# Design review: a minibinder for a bdelloid NR LBD domain-containing protein

Target, an NR LBD domain-containing protein from Bdelloidea: MSTSTNLIANQAVCHMTIPPPSVLDQTSGVLHSNLTSSERNLISNIIHAFDTFSPISETRHTIEIINTSASSLHFDLSRSLQMISSFLKSIRSFISSTPDFKILTTSEQWSLFQRNMLGLLSIGGMYFMRESGIFDKPENEMAIIPLYGNEVVEQVKTISAQFNCDPTLIKLVLVALAFSSNCYTKQTRRNIDKDSLLLGTFRLFGSQNVYVELIWKYLIHRYTYDESVRHFSTFIQRLLDALKLSIEIYENNPIFQTFIDDNAEQIEQSSTTDDKTIVPLWGKK

Starting minibinder, 86 residues: MPDPLPELGFKILYIIAKDGEPLIDEAKELWELLFEEDDDVDEKTDVIMPKFVKKLKEENPDDDDDDDEKLLREMEEEIKEIKRRL

Predicted structure:
């Protein structure tokens, strides 16, 4: 609905909303949180892991090739599914590389990823779509229209408009979301060692709390308090929008539903493949 | 001592992990209240918060009713403190 102001104005707002420290802010200098050396390293490791598994360069190249080929190549449903599959594989590899994920049993890892797959694909997928150039030109939207249809693609475009404003924020949030939903369904509790999640504090809750606190300290370090409030507020709204849309797509699109369900089964089987031998990037120095 | 915004934000993030989305609209409305210049924040909070707490309790029915009232008061105080800082 909103015009081009969502993307360009938001980019300008991100640059223009980082004012120089005011005299008042400097006199209240304790309002800016200092990240510890350990926290800065964690953020750097998250960014590095995300970028290592990112599908963005390959996806952008594929779109360019198809758009320059006049006669023989075109986007279709199969290519849309392959693209979304590469996004999911990238997100899975990224999350699987985290130390907090690796301390879970195989059954817990499977359950956590299956339950968060739709949400992670929603957020990470929309980010990848935007960074891969799908919304740069109307013709590029054909990369996903065969799967989703025009109406859903327009909603994705609108919701995702600010996801690339702070790429570090999206990467941190994906880790936090990876540990979020496992805590609240009876099926999930059966699949996870409940003895390690005492007193309503899941080990997964504890891990999510660490990343949520890290996100907040990152924002306070990067921006003023008021800017951090605006960034966090807007981001929560967009996350809720993305999740609501993704649930609606899953419920109403049999092809997408089958894709998600098949990938959940494939992830379970792949727990015995060479992909499990991928060295965690978190401990890399 | 914890900053009220991440405390409330964590409660909101918790909602996005649930099956179905009956709370998403209430959560969005509650979150929008933080940044409105409207004088009606307290009245709107009094309408939204019981719905939010009720639905959280439905997802976790073993919780005590007194805990719901404490949660509601904590969220209302967090909203007021956030609004005061803005």

The site is mostly helical. Target residues V212, W216, V229, F232, I236, L239 and L240 form a hydrophobic surface, with polar S233, Q237, D241 and K244 alongside. The starting binder meets it mainly through helices 1 and 2. Every target residue named here is numbered above 100, and lower numbers belong to the binder.

All structures and effects are computed, and none has been confirmed by experiment. Each mutant is built on and compared with the template, the best design so far.

## 1. D19N/E32N/F35W

D19N/E32N/F35W scores about level with the template and is not kept. W35 covers target V229 and S233 as F35 does, adding a hydrogen bond to S233, while N32 bonds to Q237. Position 19 makes no lasting contact. The pose shifts, and the added bonds bring no evident net gain.

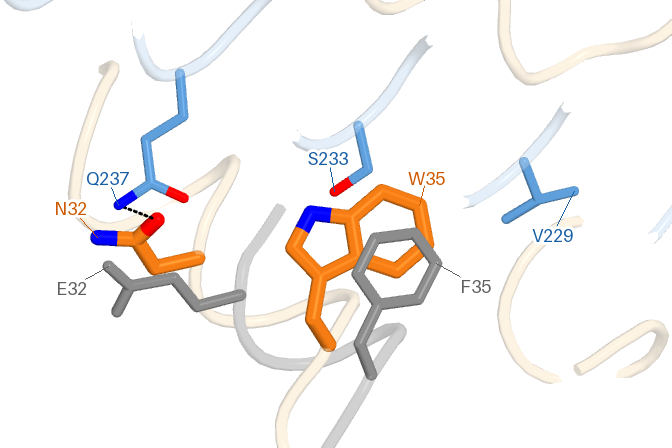
F35W and E32N near target V229, S233 and Q237, with old side chains gray, new ones orange and target residues blue. Throughout, dashed lines are the polar contacts of just the one model drawn; the discussion ignores those that don't recur across predictions.

## 2. D3K/L13F/E32L

D3K/L13F/E32L is predicted to impair binding severely, and the mutant cannot be placed reliably. In the template, D3 rests on target W216, L13 on I236 and L239, and E32 grazes Q237. A ring at 13 may crowd helix 1, though no change is isolated.

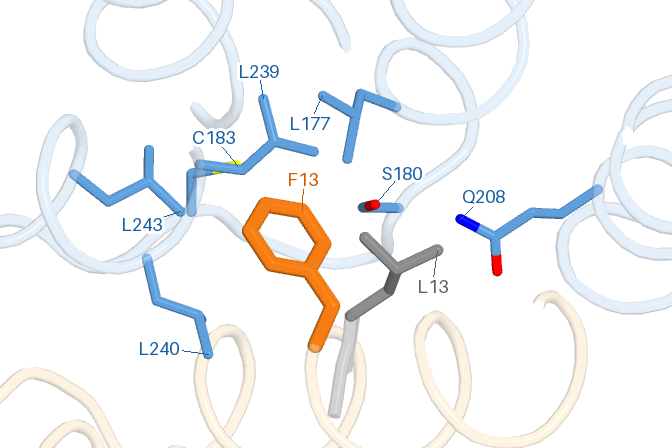
L13F among target L177, L239, L240 and L243.

## 3. F35L/L56K/L71R

Computed binding goes far down with F35L/L56K/L71R, leaving no trustworthy pose. The mutant loses the F35 ring that lies against target V229 and S233. L56 and L71 have no regular target partner, so charges there might instead disturb the binder's own fold.

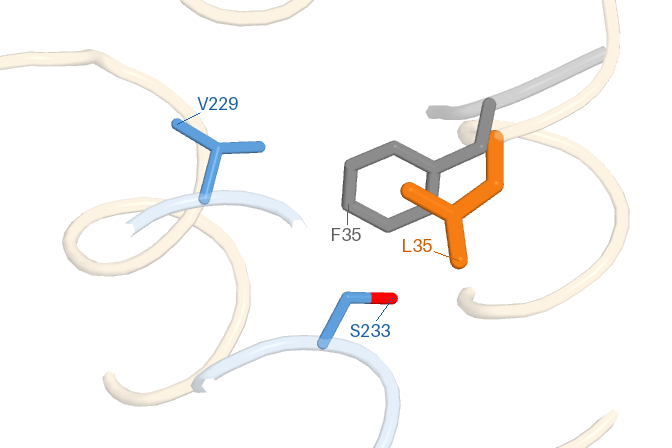
F35L beside target V229 and S233, with the mutant laid onto the template's pose.

## 4. D3A/F10V/E32R

D3A/F10V/E32R scores far below the template, and its placement is uncertain. F10 in helix 1 normally meets target V212, and valine may be too short to fill that hydrophobic space. The changes facing W216 and Q237 could also contribute.

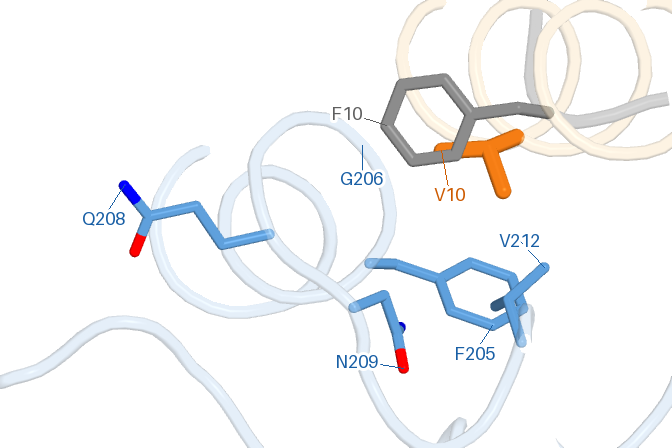
F10V near target Q208, N209 and V212.

## 5. K28Q

K28Q is computed to be favorable and becomes the template. This helix 2 position stays against target L240 but trades a salt bridge with D241 for a hydrogen bond. The pose shifts, bringing L71 onto target Y184. A neutral amide may be easier than a charge to shelter beside L240.

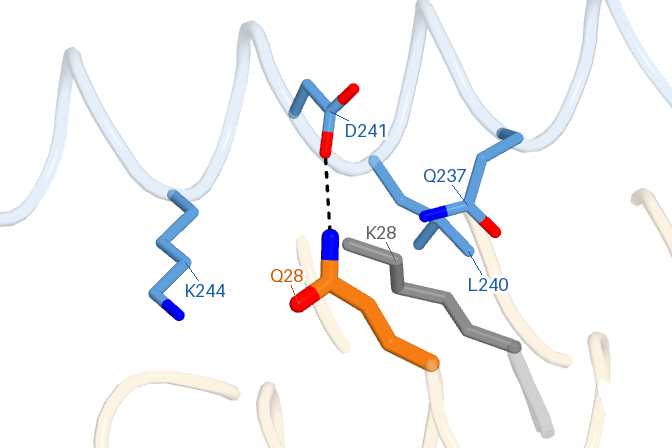
K28Q with target Q237, L240, D241 and K244.

## 6. D3E/P6V/Y14N

With D3E/P6V/Y14N, computed binding goes up, and all three changes are carried forward. E3 remains on target W216, while its hydrogen bond moves from W216 to Y225. V6 adds V212 to proline's contacts with W216 and F232. N14 replaces tyrosine's packing against S180, S181 and Y184 with hydrogen bonds to S180 and Q208. Both the wider hydrophobic coverage and the polar pairing are plausible contributors.

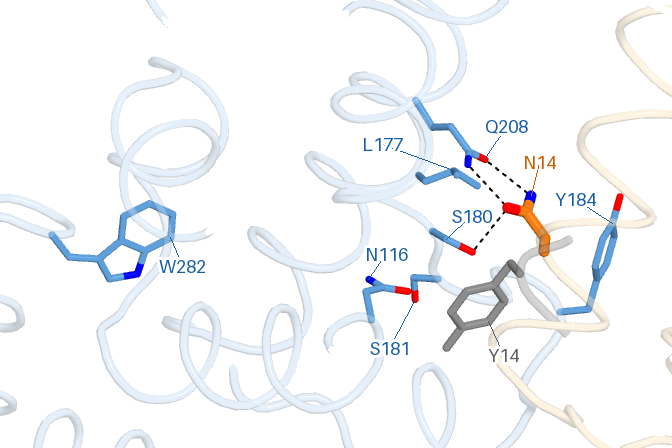
Y14N near target S180, S181, Y184 and Q208.

## 7. L13A/K18R/L86F

L13A/K18R/L86F is computed to be unfavorable. L13 spans target L177, I236, L239 and L240, whereas alanine only brushes L239. R18 gives up lysine's contact with N182, and F86 sits more firmly on V229. The lost hydrophobic bulk at 13 is the likeliest cost.

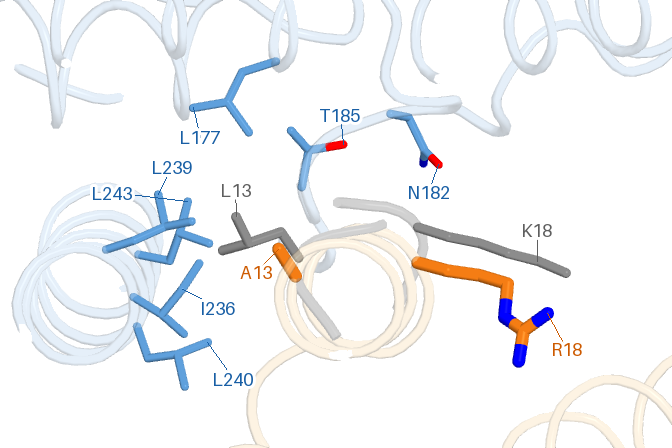
K18R and L13A with target L177, N182, I236, L239 and L240.

## 8. L5V

L5V leaves computed binding essentially unchanged, so the template keeps leucine. Valine holds target F232 and exchanges V229 for W216, suggesting that this end of helix 1 accepts either aliphatic shape.

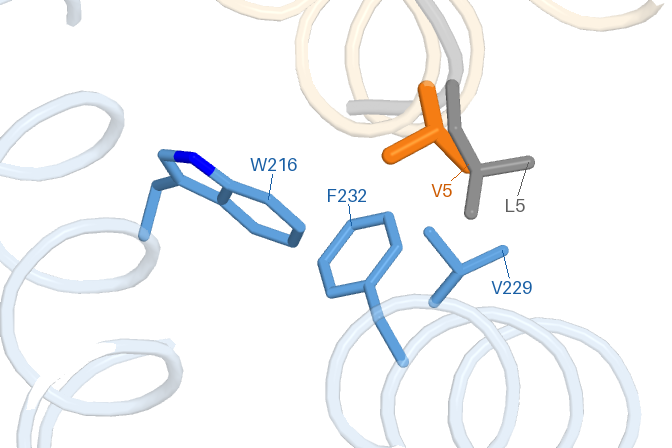
L5V beside target W216, V229 and F232.

## 9. L5F/F35R/L71H

L5F/F35R/L71H scores far below the template and yields no dependable pose. All three original residues touch the target: L5 at V229 and F232, F35 at S233, and L71 at Y184. Extra bulk at 5 or lost hydrophobic character at the others could be responsible.

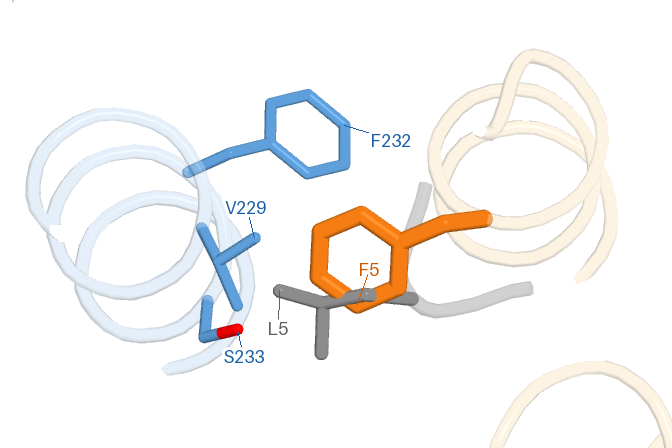
L5F near target V229, F232 and S233.

## 10. V6E/E74F/R85M

V6E/E74F/R85M is predicted to impair binding greatly, with the complex left unresolved. V6 nestles among target V212, W216 and F232, where burying a carboxylate would probably be costly. F74 also cannot reproduce glutamate's hydrogen bond to Y184, while R85 has only a marginal contact with Y225 to lose.

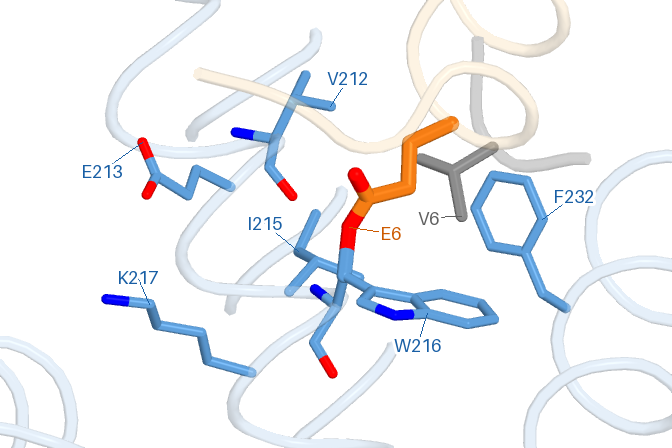
V6E among target V212, I215, W216 and F232.

## 11. A17P/E32K/E76R

A17P/E32K/E76R scores above the template and replaces it. K32 lies against target Q237, where E32 has no stable contact, and in the shifted pose W31 reaches L240. Position 17 goes from skimming R115 and S180 to skimming N182, and 76 stays off the interface. Better helix 2 packing or a stiffer loop may outweigh the contacts lost at I236 and I247.

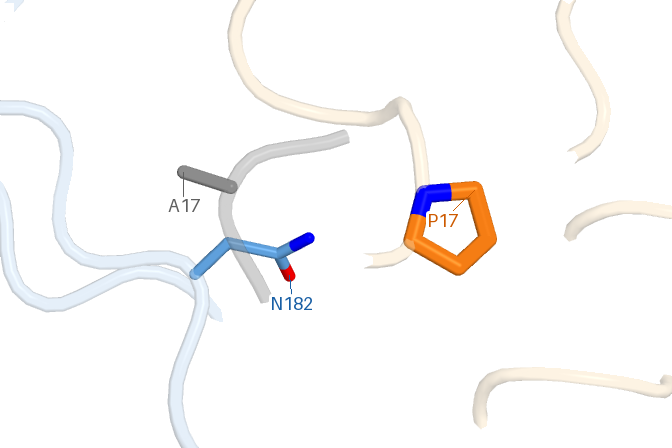
A17P near target N182, with the old binder laid onto the new pose.

## 12. V6L/N14Y/L71I

Computed binding drops steeply with V6L/N14Y/L71I. L6 adds target I215, and position 71 remains unengaged. The restored Y14 leans on L177 and S180 and bonds to the A176 backbone, but asparagine's hydrogen bonds to S180 and Q208 disappear. The pose shifts, perhaps because the larger side chains seat helix 1 less well.

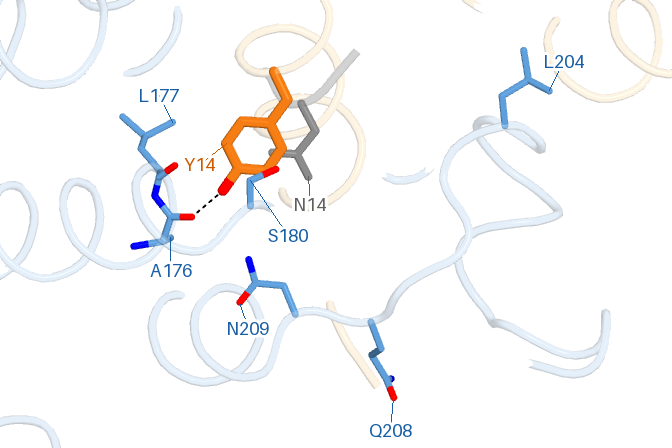
N14Y with target A176, L177, S180 and Q208.

## 13. K18A/D63A/D68V

K18A/D63A/D68V is predicted to improve binding and is adopted. A18 retains only a light touch on target N182, where lysine also grazes R115, N116 and S180. A63 loses a salt bridge to R189, and position 68 has no partner either way. The pose shifts, and the contacts do not explain the gain.

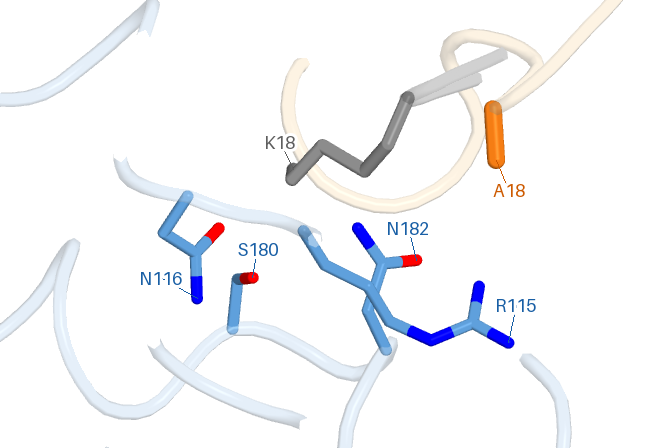
K18A near target R115, N116, S180 and N182.

## 14. I24V/Q28F/D64S

I24V/Q28F/D64S scores below the template. V24 keeps target K244 and adds L240, while position 64 stays out of contact. F28 covers Q237 and L240 but cannot make glutamine's hydrogen bond to D241, which may leave that acid poorly paired.

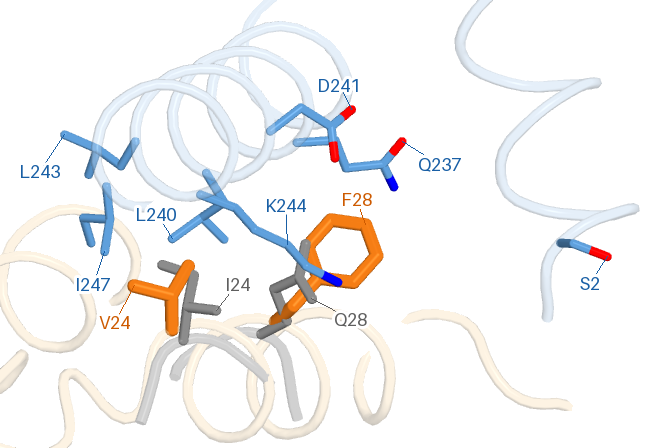
Q28F and I24V with target Q237, L240, D241 and K244.

## 15. K11F/F35T/L56W

Computed binding goes down with K11F/F35T/L56W. The new rings gain only glancing contacts, F11 with target L198 and W56 with Y184 and T201, while T35 loses S233. As the pose shifts, L13 leaves L239 and L240, and W31 leaves F232. Gains elsewhere, including I15 on F202, apparently fail to compensate.

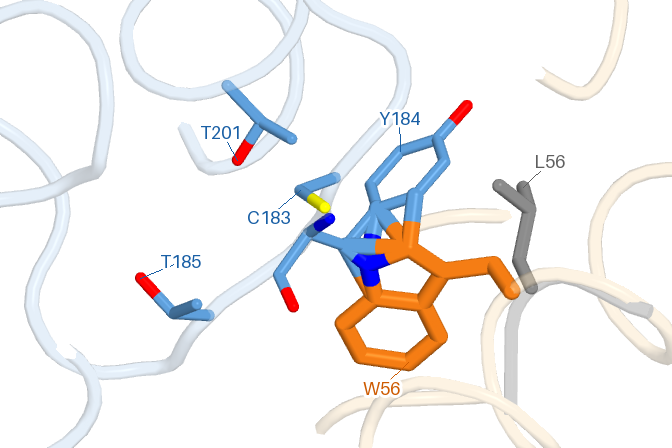
L56W near target Y184 and T201, with the old binder laid onto the new pose.

## 16. P22S/N60W/E74I

P22S/N60W/E74I is computed to be strongly unfavorable. Serine loosens proline's contact with target I247, W60 reaches L197, and position 74 makes no contact before or after. The binder shifts, with K11 and I15 meeting F202 and V6 leaving V212. Peripheral packing may again come at the main site's expense.

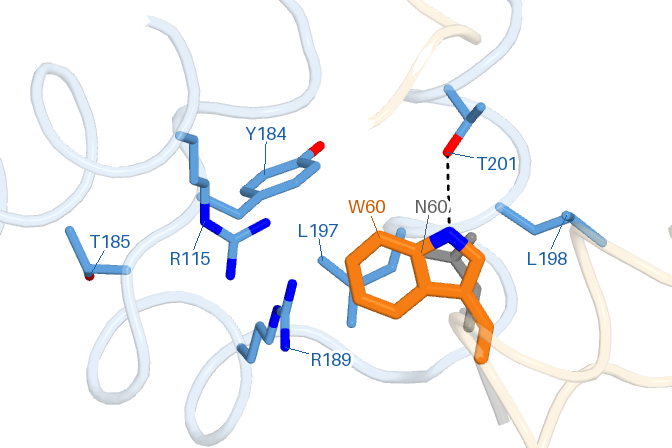
N60W near target L197, L198 and T201.

## The resulting design

The best design is mutant 13: MPEPLVELGFKILNIIPADGEPLIDEAQELWKLLFEEDDDVDEKTDVIMPKFVKKLKEENPDADDDDVEKLLREMREEIKEIKRRL

It carries D3E/P6V/Y14N/A17P/K18A/K28Q/E32K/D63A/D68V/E76R and scores far above the start, with a confidently predicted interface.

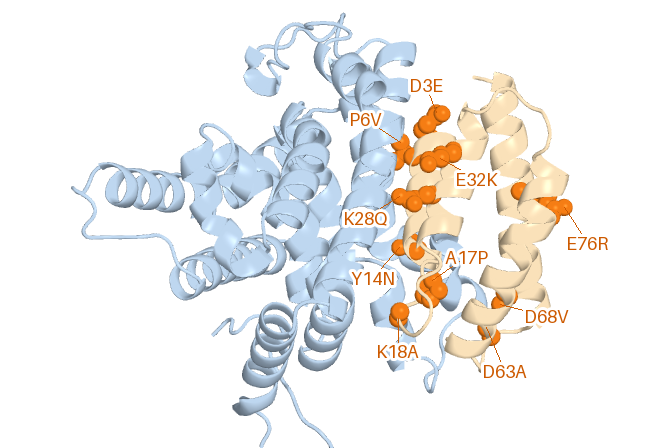
The final complex, with the target pale blue, the binder pale orange and side chains that differ from the start as orange spheres.

## What this target wants

The predictions favor a hydrophobic helix 1 face. L5 or V5 and a compact V6 cover the region around target W216 and F232, aromatic F10 reaches V173, A176, L177, V212 and I215, and L13 meets L239 and L240. On helix 2, W31, never varied, spans F232, I236 and L240 and bonds to the S233 backbone, with F35 beside it.

At the edges, the favored side chains are polar: N14 for target Q208, Q28 for D241 and D25 for K244. Only K28Q shows its benefit in isolation.

The predictions argue against charge at 6, shrinking 10 or 13, a nonaromatic residue at 35, rings replacing the amides at 14 and 28, and bulky additions at 56 or 60. Each of these cautions is inferred from mutants carrying several changes.